A lone tryptophan sits on a strand at one side of this binding site, next to helices that display mostly leucine, methionine and other nonpolar side chains. The site belongs to a bacterial L-2-amino-thiazoline-4-carboxylic acid hydrolase, the target of a 94-residue minibinder.

The target sequence is: MKKFSKRKTNYTTEGQENLAKSALISQTRTNPYTWKFDYIKGKNNNEYTAIFKTCGICKLMNELNLTEYIPALCSLDYVMAEMNNTTFTREYTLASGGPYCDCHYNHRN

The starting binder is: MSLKKLYKSLLRLLNILLKIISKLFKDDDDDDDDASDIVKSAVKNPEAFKKYFESEFDNFDDDDDEEIKAILAGMKMIIMMMLMYIARRLARRQ

This is the structural model for those sequences.
């Protein structure tokens, strides 16, 4: 078992409430390199959407001259979802010039 | 992007971030609560840390995607911790 692997359960009532809280907290942070997002509840606890209108990591990576690695980080989102038996879809990314990152999660039982 | 290509790219990023963090640690107060235990460990012995991920890459069974994904999850966590540490340090200097 890998030391760095983590399990998270976002797909319970408590998990969704914690995501909503994290979204609210994200809006209060003053650090320019953090993510700020809006949480949108799905039909049930197995789905939700996170909308990122700013990408603090992209800002940081660009300032460090690491822009070429941003696609690799974006690709990891799909890998992490697959490991958590979750269908992840996204139409836009801020990294590619889109108006936001629209992260749609649908957990498969 | 293939999982092996992704791994190789992230390993290069990890090595760069280690160098940046090592510089920040040298200029830092010894009582730095912003760094996680994993980040602190990587800075103390960066060559052992690098060798671990290089060895894991060389040992991948091409037919075992789940093993590669598990290691990629670990790499993501470490890279994100390093980026968050750098972010906090840069925001503090402002």
């Amino acid at each position: 078992m890998k030391k760095f692997s983590k399990r998270k359960t976002n797909y319970t009532t408590e998990g969704q409430e914690n995501l909503a809280k994290s979204a609210l907290i994200s809006q209060t942070r003053t650090n320019p390199y953090t993510w700020k997002f809006d949480y949108i509840k799905g039909k049930n606890n197995n789905e939700y959407t996170a909308i990122f209108k700013t990408c603090g990591i992209c800002k940081l990576m660009n300032e460090l001259n690491l822009t070429e690695y941003i696609p690799a980080l974006c690709s990891l989102d799909y890998v992490m979802a697959e490991m958590n038996n979750t269908t992840f879809t996204r139409e836009y990314t801020l990294a590619s010039g889109g108006p936001y990152c629209d992260c749609h999660y649908n957990h498969r039982n | 992007m293939s999982l092996k290509k992704l791994y190789k790219s992230l390993l290069r990023l990890l090595n760069i971030l280690l160098k940046i963090i090592s510089k920040l640690f040298k200029d830092d107060d010894d009582d730095d609560d912003d760094a996680s235990d994993i980040v602190k460990s990587a800075v103390k012995n960066p060559e052992a840390f690098k060798k671990y991920f290089e060895s894991e890459f060389d040992n991948f069974d091409d037919d075992d995607d789940e093993e590669i994904k598990a290691i990629l999850a670990g790499m993501k966590m470490i890279i994100m911790m390093m980026l968050m540490y750098i972010a906090r340090r840069l925001a503090r200097r402002q």

All structures and outcomes here are computed rather than measured, with each effect judged by comparing predicted interfaces.

The binder meets the target with two helices. From helix 1, L6, L10, R12, L13, I16 and I20 cover target residues between M61 and L76. Helix 4 runs from the target's V79 and M83, past the tryptophan, W35, to a loop bearing Y33. Each candidate is built from, and compared with, the best design so far, called the parent.

I71E with Q94M is predicted to be harmless, with no gain, so the parent stays. Binder position 71, in helix 4, holds no lasting contact in either form. At the binder's tail, methionine settles against the target's P32, which glutamine only grazes, but this peripheral contact seems to add little.

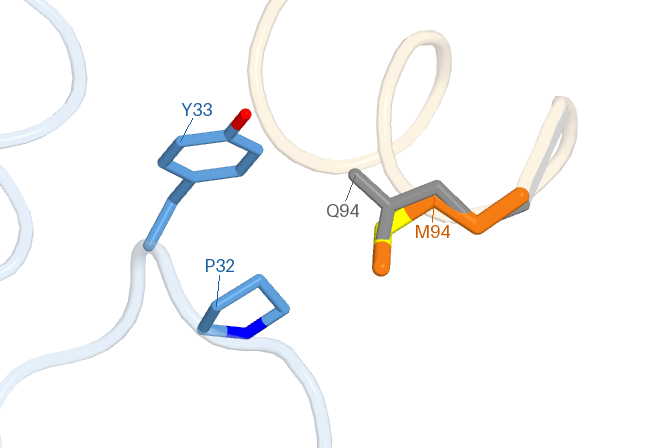
Q94M is shown beside target P32 and Y33, with the old side chain gray, the new one orange and target residues blue. Each close-up shows one of several predicted models, with close polar atoms joined by dashes; the text follows the consensus of the predictions, so the two can differ.

L83M, in helix 4, comes out ahead in the prediction and becomes the parent. Leucine lies against the target's I57, L60 and M61; methionine keeps these and also reaches L73. Its longer, flexible chain probably fits this nonpolar patch more fully. Elsewhere, binder L10 gains target L73 and binder M84 gains target W35, while binder L13 loses target M61.

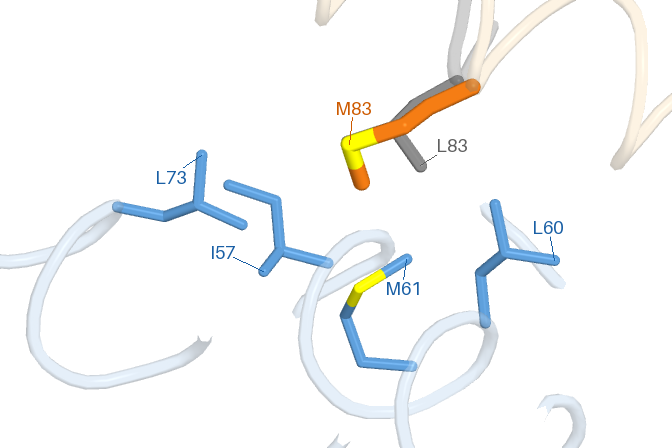
L83M is shown among target I57, L60, M61 and L73.

Pairing L10F in helix 1 with K69H in helix 4 is predicted to be very harmful. Phenylalanine keeps leucine's target partners, A72, L73 and L76, and histidine adds target E82 to lysine's V79 and M83. Binder L6 loses target S75. These modest changes do not explain so large a setback, and neither edit can be blamed alone.

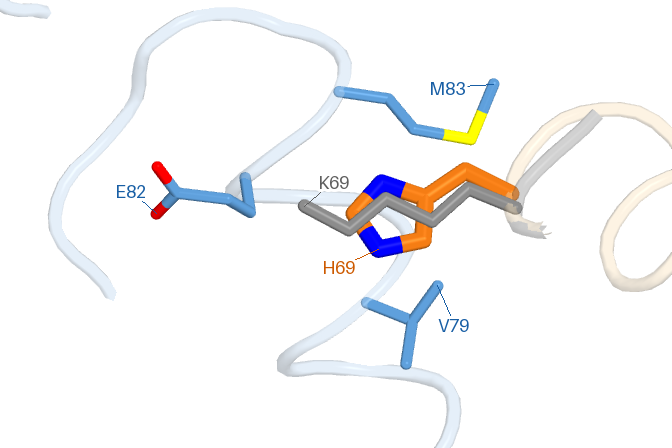
K69H is shown with target V79, E82 and M83.

The candidate carrying K69V and M84E, both in helix 4, falls behind in the prediction. Valine still meets the target's V79 and M83, but glutamate gives up methionine's contact with target W35, and binder L10 loses target L73. Trading a nonpolar neighbor of the tryptophan for a charge is a plausible cost, though the valine may contribute.

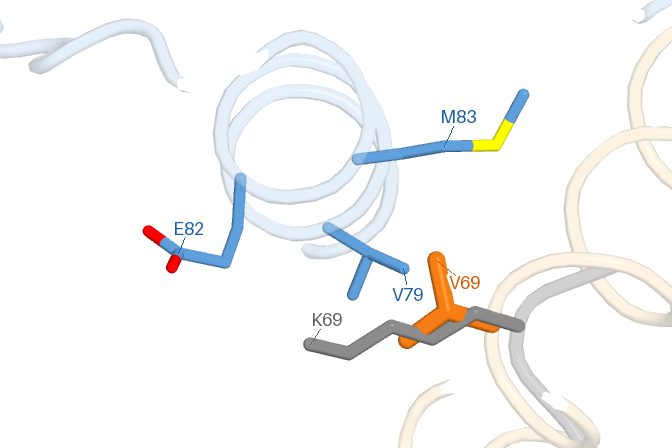
K69V appears beside target V79, E82 and M83.

S9R in helix 1 and A91Q in helix 4 together come out level with the parent. Both original residues merely brush the target. Arginine forms a salt bridge with target E68, hydrogen bonds to its backbone and leans on Y69 and A72, while glutamine hydrogen bonds to target N31. Binder M84 loses target W35. Polar contacts must compete with water, which may be why these bring no net benefit.

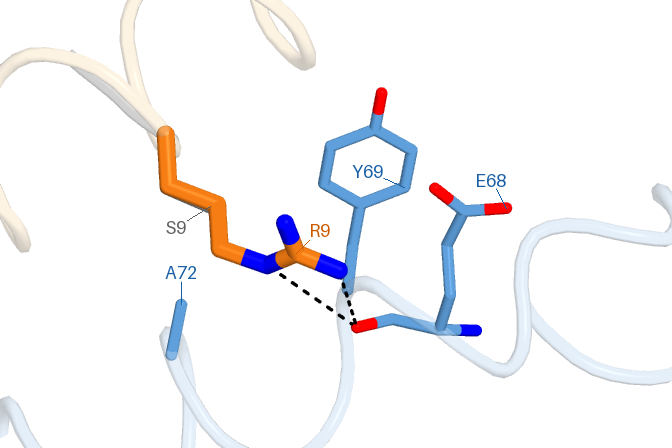
S9R is drawn with target E68, Y69 and A72.

A87Y, in helix 4, is predicted to be harmful. Tyrosine keeps alanine's contact with target Y33 and adds N31. Binder L13 regains target M61, but binder M84 parts from target W35. The rigid ring may be too bulky to let the helix sit as before.

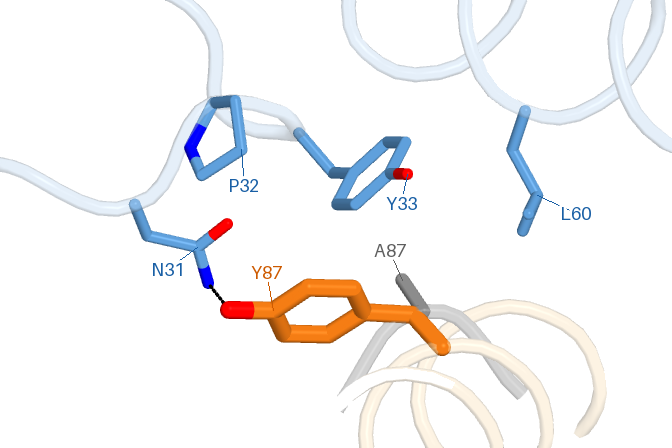
A87Y is shown near target N31, P32, Y33 and L60.

In helix 1, I16R is predicted to be harmless, and the parent is unchanged. Isoleucine touches the target's L66 and Y69, whereas arginine keeps only L66, suggesting that this position's contact with the tyrosine is dispensable.

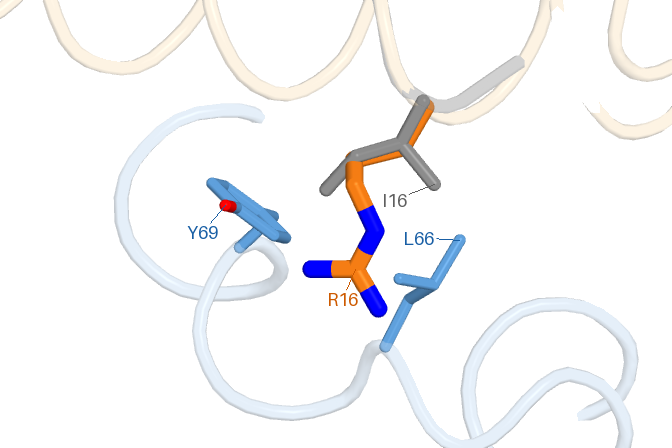
I16R is shown with target L66 and Y69.

L6F, early in helix 1, comes out far behind in the prediction. Leucine rests on target A72 and S75, but phenylalanine retains only S75. Binder L10 also loses target A72 and binder M84 loses target W35, while binder K76 gains a salt bridge to target D77. The ring probably disturbs a close fit over the small alanine.

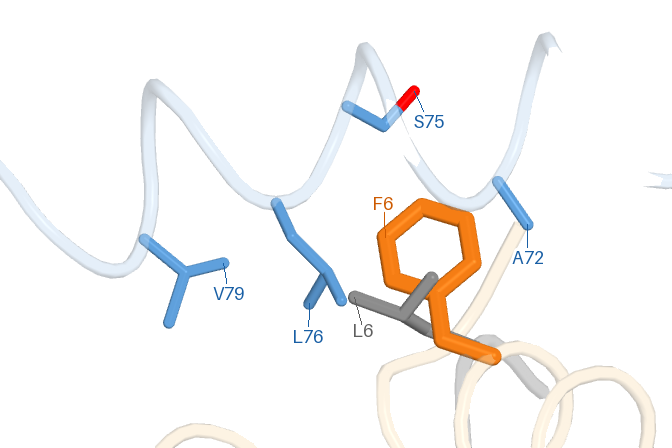
L6F appears with target A72, S75, L76 and V79.

Combining I86F and A91W in helix 4 is predicted to be harmful. The old side chains only skim the target, whereas phenylalanine presses on its L60 and L64, and tryptophan on T30, N31 and P32. Binder L13 gains target M61, but binder I20 loses target L64. One or both rings may be making new contacts at the expense of the existing fit.

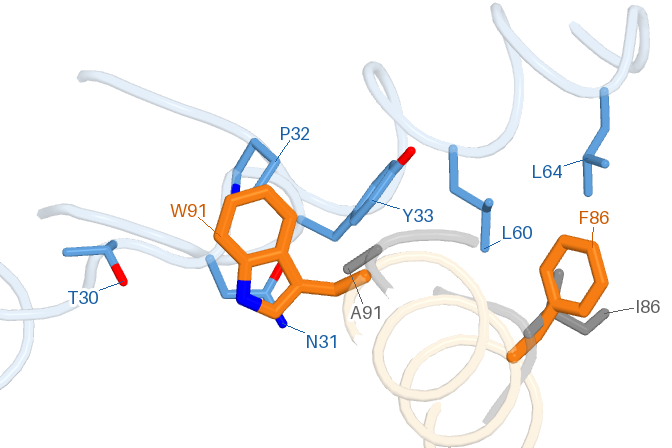
A91W and I86F are shown with target T30, N31, P32, Y33, L60 and L64.

M83L with A87I comes out even in the prediction and is not kept. Restoring leucine gives up target L73, while isoleucine adds target L60 to alanine's Y33. Binder L10 and M80 lose target L73 and W35, respectively, and binder L13 regains target M61. A gain at position 87 may offset a loss at 83.

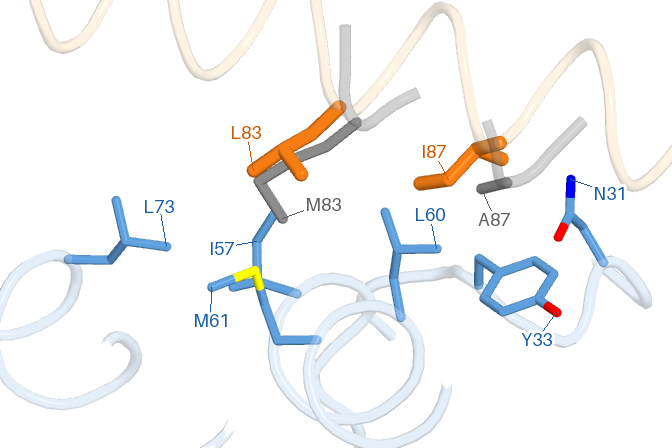
M83L and A87I are drawn among target N31, Y33, I57, L60, M61 and L73.

D29G with A87M is predicted to be helpful, and this candidate becomes the parent. Binder position 29 lies in a loop with no lasting target contact before or after. Methionine extends beyond target Y33 to W35, G56 and L60, although binder M80 loses target W35. A flexible chain linking these surfaces is the likelier source of the gain, but neither edit is tested alone.

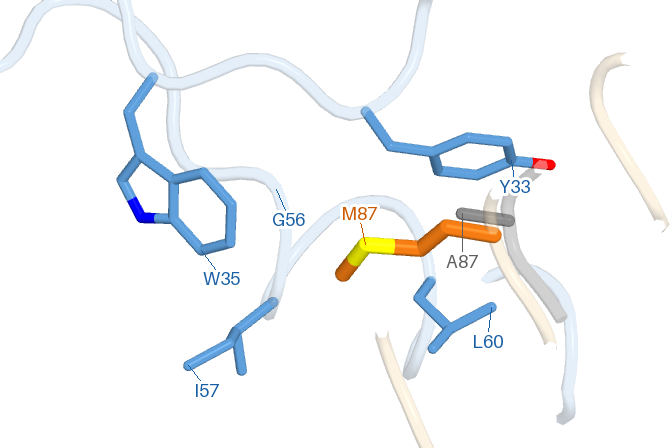
A87M is shown with target Y33, W35, G56, I57 and L60.

M87F lands far behind the new parent in the prediction. Phenylalanine keeps target Y33 and picks up N31, but abandons W35, G56 and L60. Binder M83 loses target L73 and binder L90 loses target Y33, though binder M80 recovers target W35. Like tyrosine earlier, the ring lies by the target's loop, apparently unable to follow methionine's path.

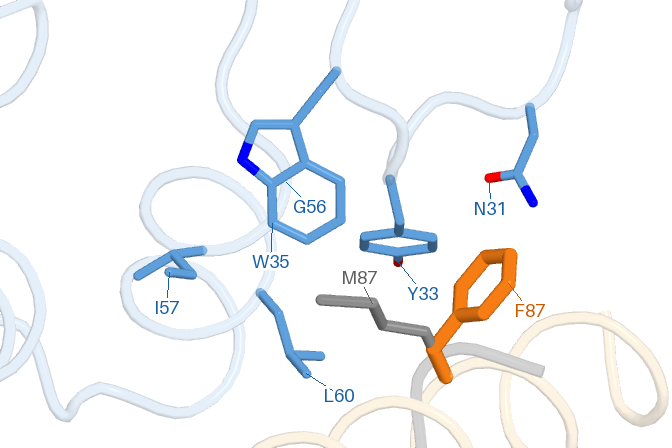
M87F appears among target N31, Y33, W35, G56, I57 and L60.

Tried on this parent, I16R is again predicted to be harmless and is not adopted. Arginine once more keeps target L66 and loses Y69, its nonpolar stem perhaps standing in partly for isoleucine.

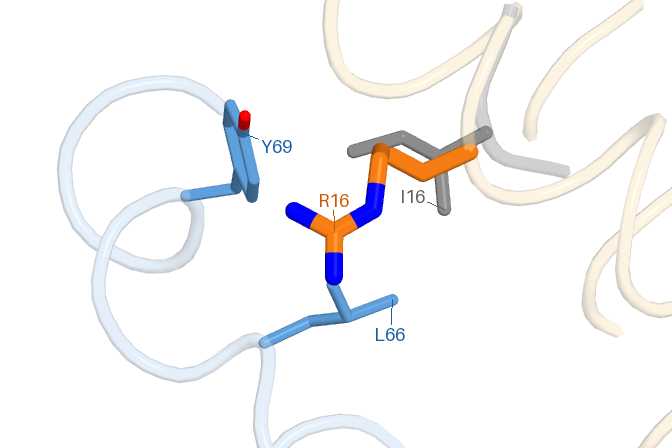
I16R is drawn beside target L66 and Y69.

M83L alone now comes out level, so methionine stays. Leucine holds target L60 but loses I57, M61 and L73, and binder L10 also loses target L73. Meanwhile binder L13, I86 and M87 pick up target M61, L60 and I57, respectively. This shared coverage may explain why methionine at 83 matters less than it does with alanine at 87.

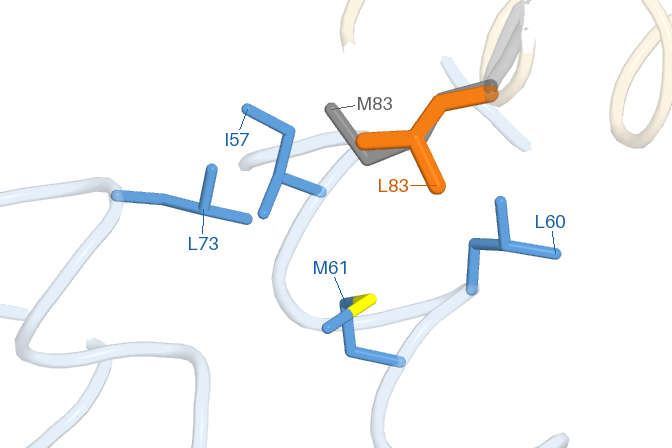
M83L is shown with target I57, L60, M61 and L73.

L10N and D30G together are predicted to be harmless, leaving the parent in place. Asparagine stays against target A72 and L76 and loses L73, but hydrogen bonds to the backbone of A72. Binder I79 takes up target L73, binder L13 reaches target M61 and binder K76 pairs with target D77, which may compensate. Binder loop position 30 has no steady partner either way.

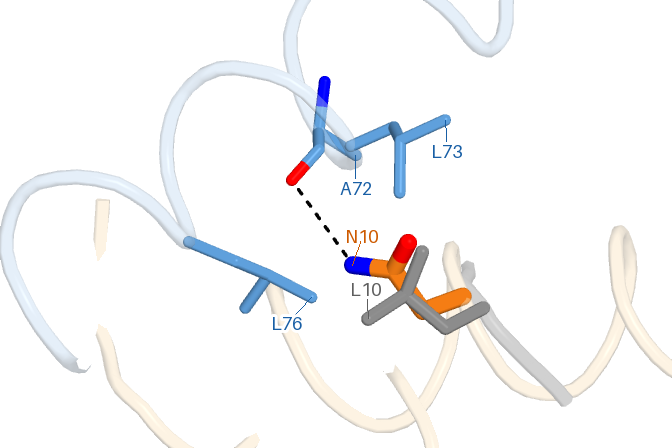
L10N appears beside target A72, L73 and L76.

A91D makes no clear difference to the prediction. Alanine's contact with target Y33 gives way to a hydrogen bond with N31, and binder M80 regains target W35. As with glutamine, this end of helix 4 seems to accept a polar residue without benefit.

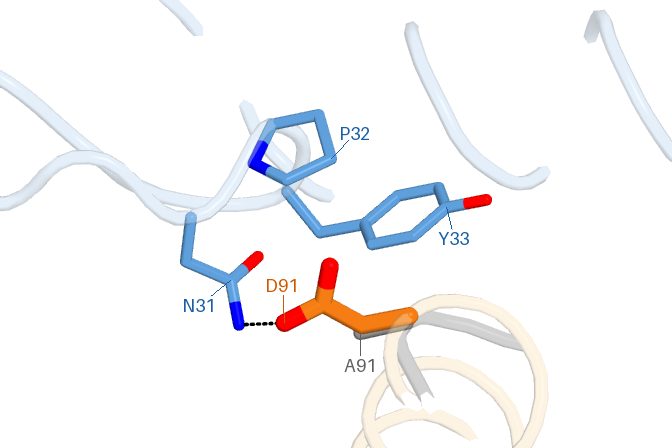
A91D is shown near target N31, P32 and Y33.

A70N with A73R, both in helix 4, comes out even and is not carried forward. Position 70 still only grazes target M83, and arginine meets target M80 and M83 just as alanine does. Binder M1 gains target A72 to no evident effect.

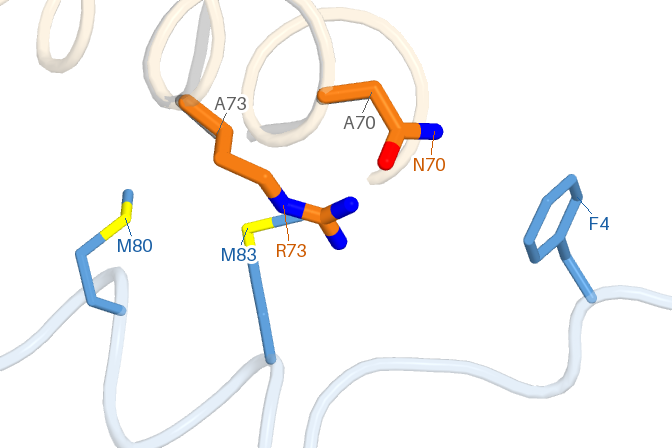
A73R and A70N are drawn with target F4, M80 and M83.

The best design overall carries D29G, L83M and A87M. It comes out ahead of the start, and its interface is predicted with confidence.

Its sequence is: MSLKKLYKSLLRLLNILLKIISKLFKDDGDDDDDASDIVKSAVKNPEAFKKYFESEFDNFDDDDDEEIKAILAGMKMIIMMMMMYIMRRLARRQ

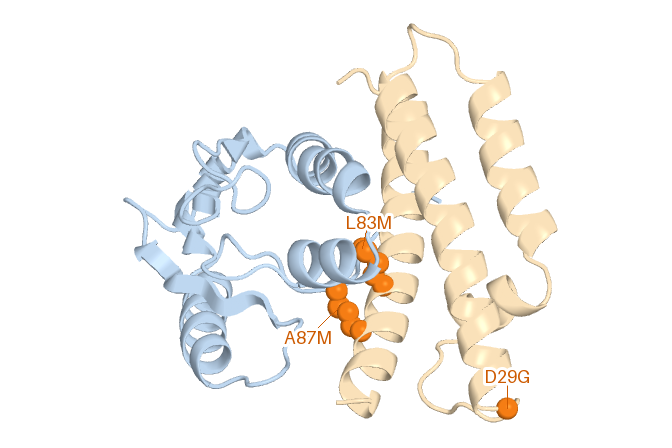
The final complex is shown with the target pale blue, the binder pale orange and side chains that differ from the start as orange spheres.

Against this target, the predictions favor flexible, nonpolar side chains on helix 4. Binder M87 spans target Y33, W35, G56 and L60, while binder M83 covers target I57, L60, M61 and L73; leucine serves about as well at 83 once M87 is present. On helix 1, they favor leucine at position 6, against target A72 and S75. Binder K69 and M84 are worth keeping, though the evidence for both comes from paired edits.

Binder positions 9, 10, 16, 70, 73 and 91 tolerate the polar residues tried, but added hydrogen bonds and salt bridges bring no net predicted gain. The main thing to avoid is aromatic bulk, clearly at binder positions 6 and 87, and possibly at 10, 69, 86 and 91, where rings appear only in combination.